Interviewer: The target is an RDD family protein from Oceanobacillus: MHDITKKRVKAYLIDLAVSTTVSLITESLLQKKFKSPAYYNLVHPTLIQWSLEYAQLKCEGRTLGYKQAGLKLESTNGEKLTSSQILKRMAYRDSIGAFSYFKNREKFEGPSGSQFPYERSAGVKVREV

The starting nanobody, numbered sequentially along its chain, is: QVQLQESGGGLVQAGGSLRLSCTASGRTFSTSAMGWFRQAPGKEREFVATVLWTGTPMDYADSVKGRFTISRDNAKNTVYLQMNSLKPEDTAVYYCAAKPGLGRPYGPLGLYWGQGTQVTVSS

Predicted structure:
Amino acid sequence: MHDITKKRVKAYLIDLAVSTTVSLITESLLQKKFKSPAYYNLVHPTLIQWSLEYAQLKCEGRTLGYKQAGLKLESTNGEKLTSSQILKRMAYRDSIGAFSYFKNREKFEGPSGSQFPYERSAGVKVREV
Amino acid sequence: QVQLQESGGGLVQAGGSLRLSCTASGRTFSTSAMGWFRQAPGKEREFVATVLWTGTPMDYADSVKGRFTISRDNAKNTVYLQMNSLKPEDTAVYYCAAKPGLGRPYGPLGLYWGQGTQVTVSS
């Protein structure tokens, strides 16, 4: 496993803790007016996660986890990250990412670990800073 | 918990066609992606195809491109694999796989797997 991939795991865990905390707080507030176990179990955590991730990446290409782990998400064409790139990365990661992993575990990280398959598809890369 | 039920396997002559189906059921509202893997005797399980919740095929193994078509019916939470121009090398147990929901609830590598359906292609 590449060193950058270890940093990605650290960032993932930090971002998971943040999004879970926000999800629980917002769920506690919303339960007063809207009671749907299916929504809170299956939809709400992902909505919170994606909202936080999108806002942070759009702002500076770094989530809190990325900042703590020394990582940044960048466009491969050298230009500013677009909303389309960020949304594609999240959608592909959270739908087909597991299929890509089980398709070829040995090549999932690529040569440097800077582009997982769903990042290559979205035209982005992860860089150490 | 998500349960996957495959059907449509069987014996077919080389050059023939089969259509596999797999339906996801259980506590999930939908699957964000579905796909197929296969395992031939004495070989490792290999990827076949994946389709997004939109119905867009996302990937095919090189060995099946042009011969296999993946599709899905979201109203039934069902994925199909249309297998044409079958070869004896396609003989395997075909496993359905599904990513339940989208994102967080099931983790980044959480796939549910079916029990498999046997496809045998005779020469």

Designer: All structures and effects on binding here are computed predictions, presumably reasonable guesses but not measurements.

Interviewer: The first design changes the binder's CDR3: G to L at position 101, G to K at 107 and L to F at 109. What happens?

Designer: Predicted affinity rises, making this the running best. L101 reaches target W50 and D94, where glycine had no stable partner. L109 lay against target Y101, and the larger ring adds G97, A98, F108 and Y118. Position 107 finds no lasting partner either way. Fuller packing probably helps, though no single mutation can take the credit.

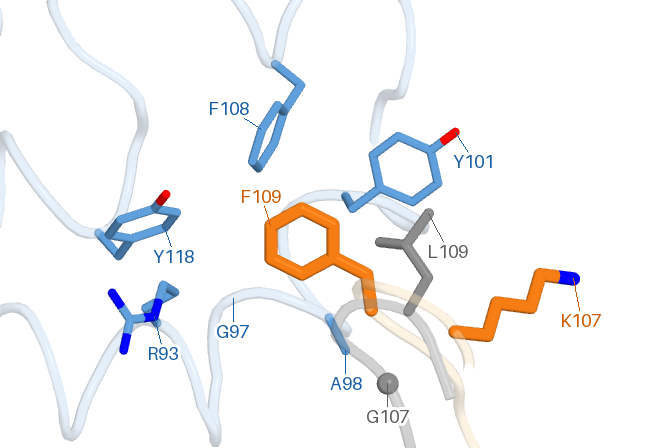
L to F at 109 and G to K at 107, old side chains gray and new orange, with target residues including Y101 and F108 in blue. Throughout, dashed lines are the polar contacts of just the one model drawn; only those that persist from model to model count as bonds in the text.

Interviewer: What about A to P at position 33, in CDR1, with L to G at 101 and F to L at 109?

Designer: That brings a large predicted loss. G101 gives up target W50 and D94, and L109 keeps only target Y101 and F108. Proline retains target S95 and adds F99, but its own effect can't be separated from the reversions.

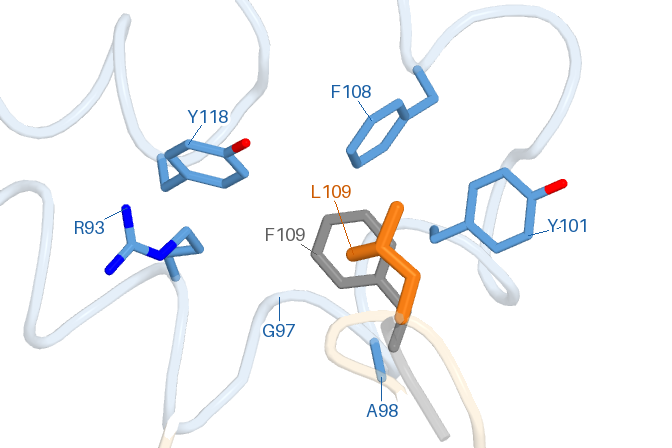
F to L at 109, with target A98, Y101, F108 and Y118.

Interviewer: And A to N at position 33 with D to T at 59, in CDR2?

Designer: The modelled interface deteriorates sharply, and the binder has no reliable placement. Previously A33 touched target S95, and D59 formed a salt bridge with target K103. Threonine lacks the charge for that pairing, though either mutation could be responsible.

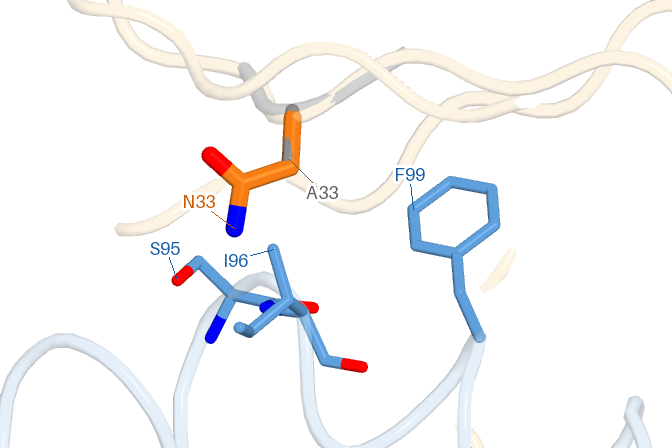
A to N at 33, overlaid on the earlier pose, with target S95, I96 and F99.

Interviewer: How do L to G at position 102, R to L at 104 and P to G at 105 fare?

Designer: They are predicted to diminish binding. L102 rested against target L42 and T46, and R104 against target P45, while their replacements only graze the surface. G105 loses proline's faint contacts, and binder G103 loses its backbone hydrogen bond with target L42. Two extra glycines may leave the loop too flexible.

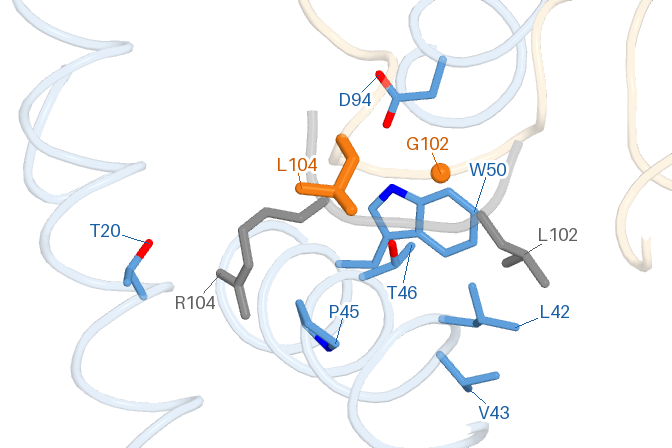
R to L at 104 and L to G at 102, with target L42, P45 and T46.

Interviewer: What comes of L to S at position 101, P to W at 105 and F to Y at 109?

Designer: Predicted affinity falls steeply. Serine loses target W50 and D94. Tyrosine only brushes target A98, F102 and Y118, perhaps because its hydroxyl fits poorly where phenylalanine nestled. Binder W105 and R104 pick up target N41, apparently without compensating.

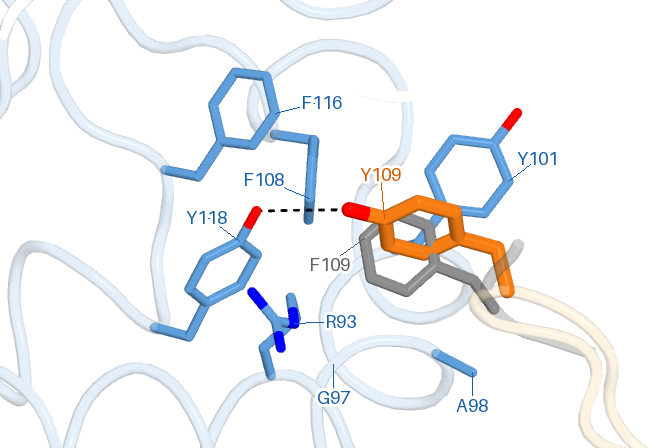
F to Y at 109, with target A98, Y101 and Y118.

Interviewer: Next is R to M at position 104 with Y to L at 106.

Designer: The pair gives a predicted gain and joins the running best. Y106 had no consistent contact, whereas leucine meets target L16, a natural hydrophobic match. M104 trades arginine's packing against target P45 for a light touch on T46. The leucine contact is a plausible cause, but neither mutation appears alone.

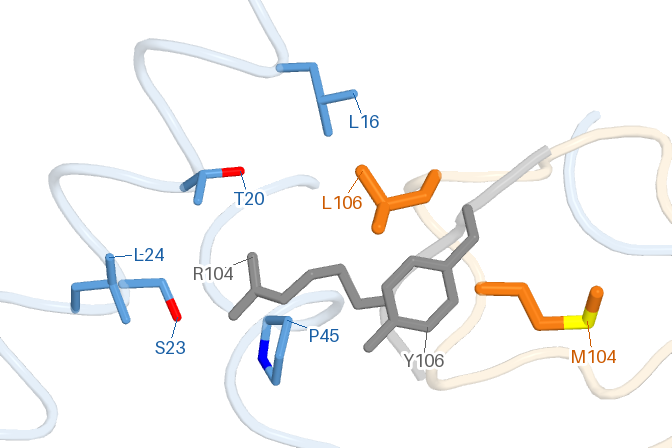
R to M at 104 and Y to L at 106, with target L16, T20 and P45.

Interviewer: What does G to F at position 103 do by itself?

Designer: It is predicted to be deleterious. Glycine's backbone hydrogen-bonds to target T46 and the backbone of L42. Phenylalanine instead leans on target L16 and P45, while binder L101 loses target W50 and D94. The bulky ring seems to rearrange the loop, costing more than it adds.

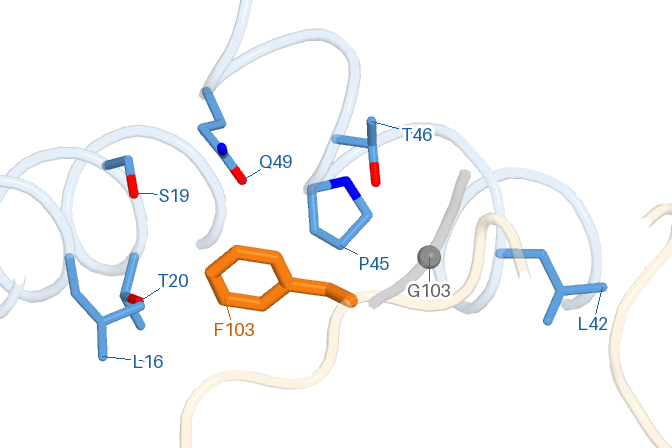
G to F at 103, with target L16, L42, P45 and T46.

Interviewer: And L to T at position 101?

Designer: The modelled interface improves, so T101 is carried forward. Both residues contact target W50 and D94, but threonine exchanges A91 for S95. A compact, partly polar side chain may suit those polar neighbours while keeping a methyl group for packing, which serine lacks.

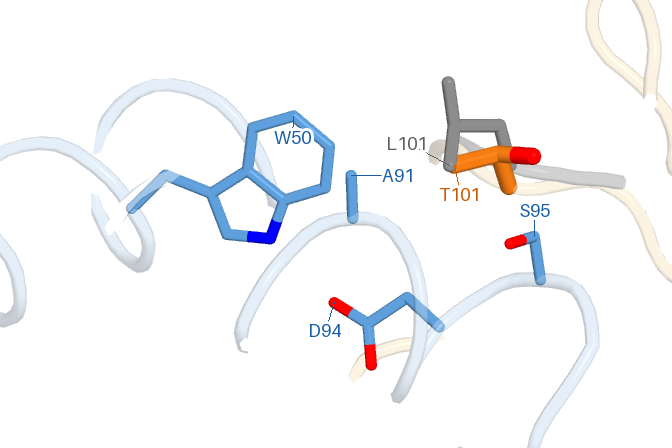
L to T at 101, with target W50, A91, D94 and S95.

Interviewer: How about P to M at position 105 with L to F at 111?

Designer: The predicted loss is large, with no trustworthy binding arrangement. In the running best, P105's backbone hydrogen-bonds to target Y12, and L111, late in CDR3, sits against target A98, F99 and F102. Losing proline's rigidity or crowding that patch could each matter.

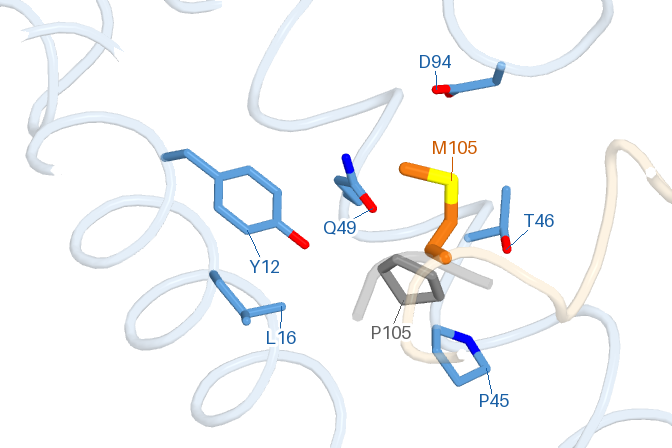
P to M at 105, with target Y12, L16 and Q49.

Interviewer: Suppose the only mutation is L to Y at position 111.

Designer: It is predicted to diminish binding greatly. Leucine's fit against target A98, F99 and F102 gives way to an uncertain pose. That hydrophobic patch may not accommodate a larger ring with a polar tip.

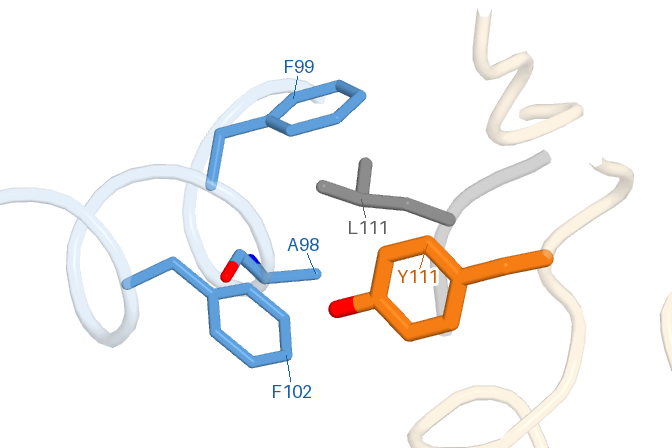
L to Y at 111, with target A98, F99 and F102.

Interviewer: What follows from T to D at position 101, G to K at 103 and F to R at 109?

Designer: Predicted affinity drops heavily, and the binder can't be placed with confidence. Aspartate would put a negative charge near target D94, lysine replaces the hydrogen-bonding glycine, and arginine brings charge to a largely aromatic site. Any of these could hurt.

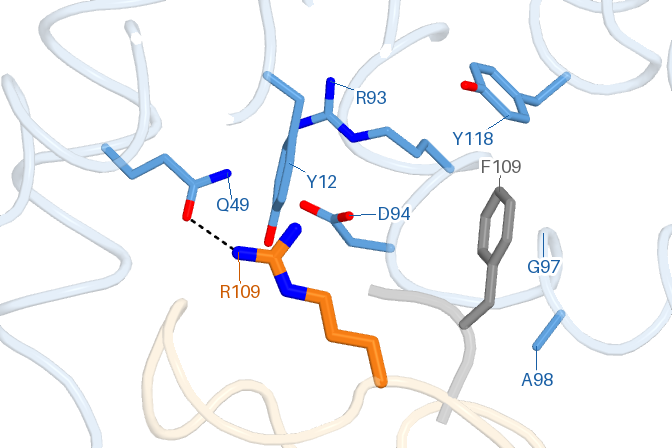
F to R at 109, with target R93, G97, A98 and Y118.

Interviewer: And D to G at position 59 with L to F at 102?

Designer: That is predicted to be strongly deleterious. The new ring keeps leucine's contacts with target T46 and W50 and adds V43, but glycine abandons the salt bridge to target K103. Binder T101 also loses target D94 and S95, and binder K99 its hydrogen bond to D94's backbone. Those losses appear to outweigh the added packing.

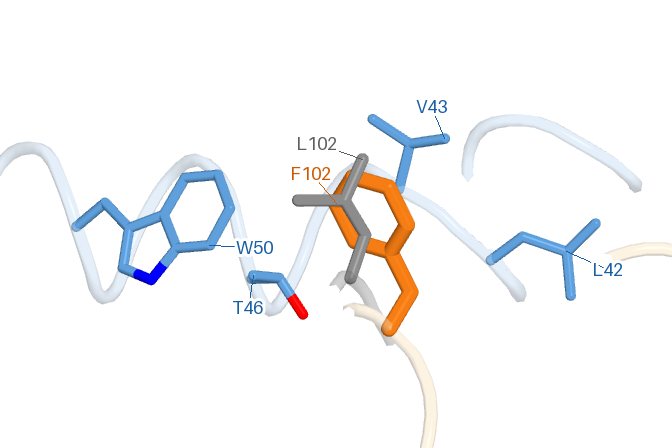
L to F at 102, with target V43, T46 and W50.

Interviewer: Another design combines T to V at position 50, D to T at 59 and F to L at 109.

Designer: The modelled interface deteriorates badly. In CDR2, valine meets target F99 just as threonine did, but T59 only skims target K103, with no salt bridge. L109 loses target G97 and Y118. The latter two mutations are the likelier causes.

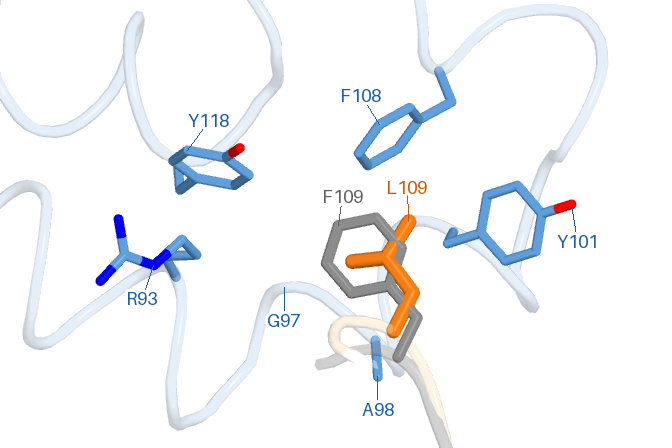
F to L at 109, with target G97, Y101, F108 and Y118.

Interviewer: What about A to Y at position 33?

Designer: A large predicted loss results, with no dependable pose. Alanine tucks against target S95 and F99, probably with little spare room. That would also fit the designs carrying proline and asparagine here.

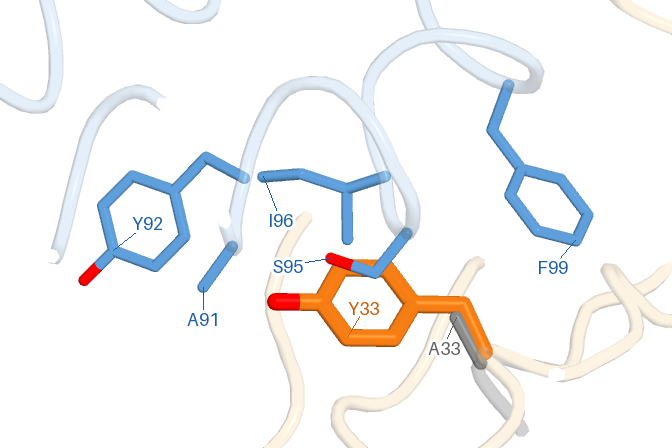
A to Y at 33, overlaid on the earlier pose, with target Y92, S95 and F99.

Interviewer: How does K to G at position 107 turn out?

Designer: Predicted affinity falls sharply, which the direct contacts don't explain: lysine has no persistent target partner, and glycine merely grazes target Y12. Binder K99 does lose its hold on target D94 and S95, so the effect may come through loop shape.

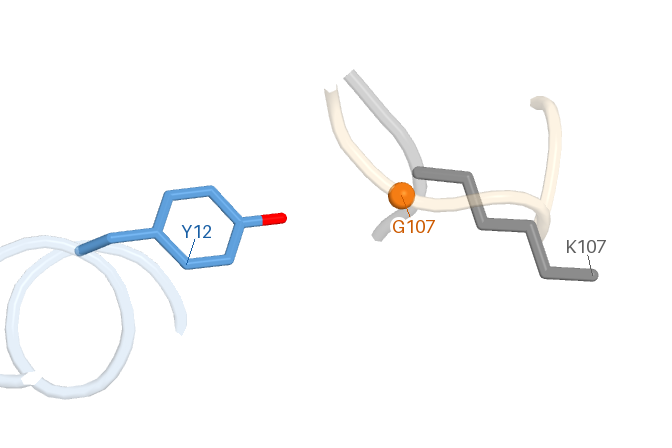
K to G at 107, with target Y12.

Interviewer: And L to Q at position 111?

Designer: It is predicted to be highly deleterious, leaving the binder's placement unresolved. Glutamine is near leucine in size but polar, a poor partner for target A98, F99 and F102. Alongside the aromatic replacements, this suggests that both shape and hydrophobicity matter.

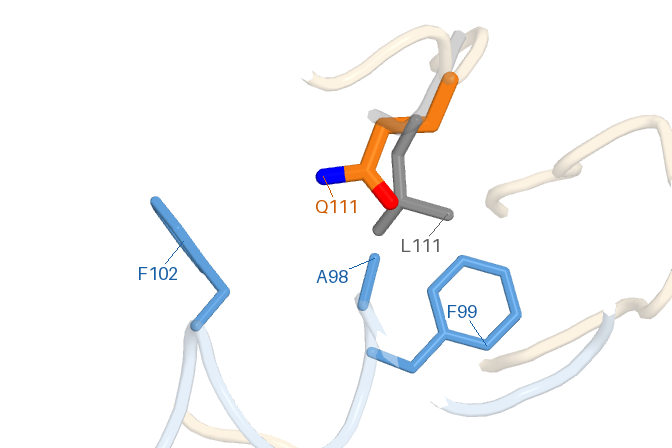
L to Q at 111, with target A98, F99 and F102.

Interviewer: Which design is best overall?

Designer: The one carrying T101, M104, L106, K107 and F109, a large predicted gain over the start with a confidently modelled interface: QVQLQESGGGLVQAGGSLRLSCTASGRTFSTSAMGWFRQAPGKEREFVATVLWTGTPMDYADSVKGRFTISRDNAKNTVYLQMNSLKPEDTAVYYCAAKPTLGMPLKPFGLYWGQGTQVTVSS

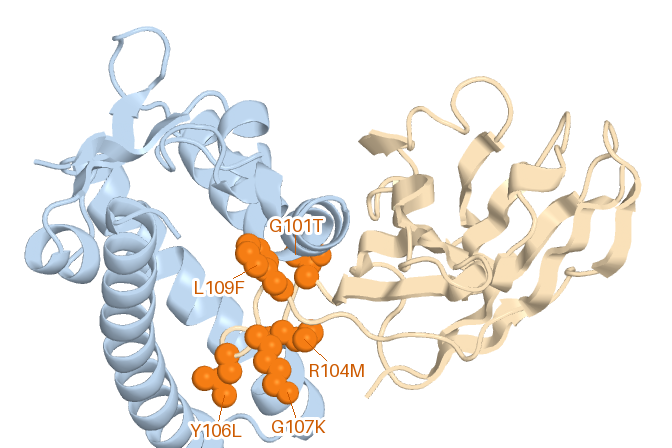
The whole final complex, target pale blue and binder pale orange, with side chains that differ from the start as orange spheres.

Interviewer: So what does this target want from a binder?

Designer: The predictions favor well-fitted hydrophobic cover for its helices. That means phenylalanine at 109 against target G97, A98, Y101, F108 and Y118, and leucine at 111 against target A98, F99 and F102, supported by the binder's framework F37. Leucines at 102 and 106 cover target W50 and L16 respectively.

They also favor small residues where the fit seems close: alanine at 33, threonine at 101 beside target D94 and S95, and glycine at 103 for backbone hydrogen bonds. Aspartate at 59 pairs with target K103, while lysine at 107, and possibly proline at 105, may support the loop's shape.

They argue against bulk at 33 or 103, aromatic or polar residues at 111, and glycine at 107. With less certainty, since these came in combinations, they also discourage removing the charge at 59 or making 109 smaller or more polar.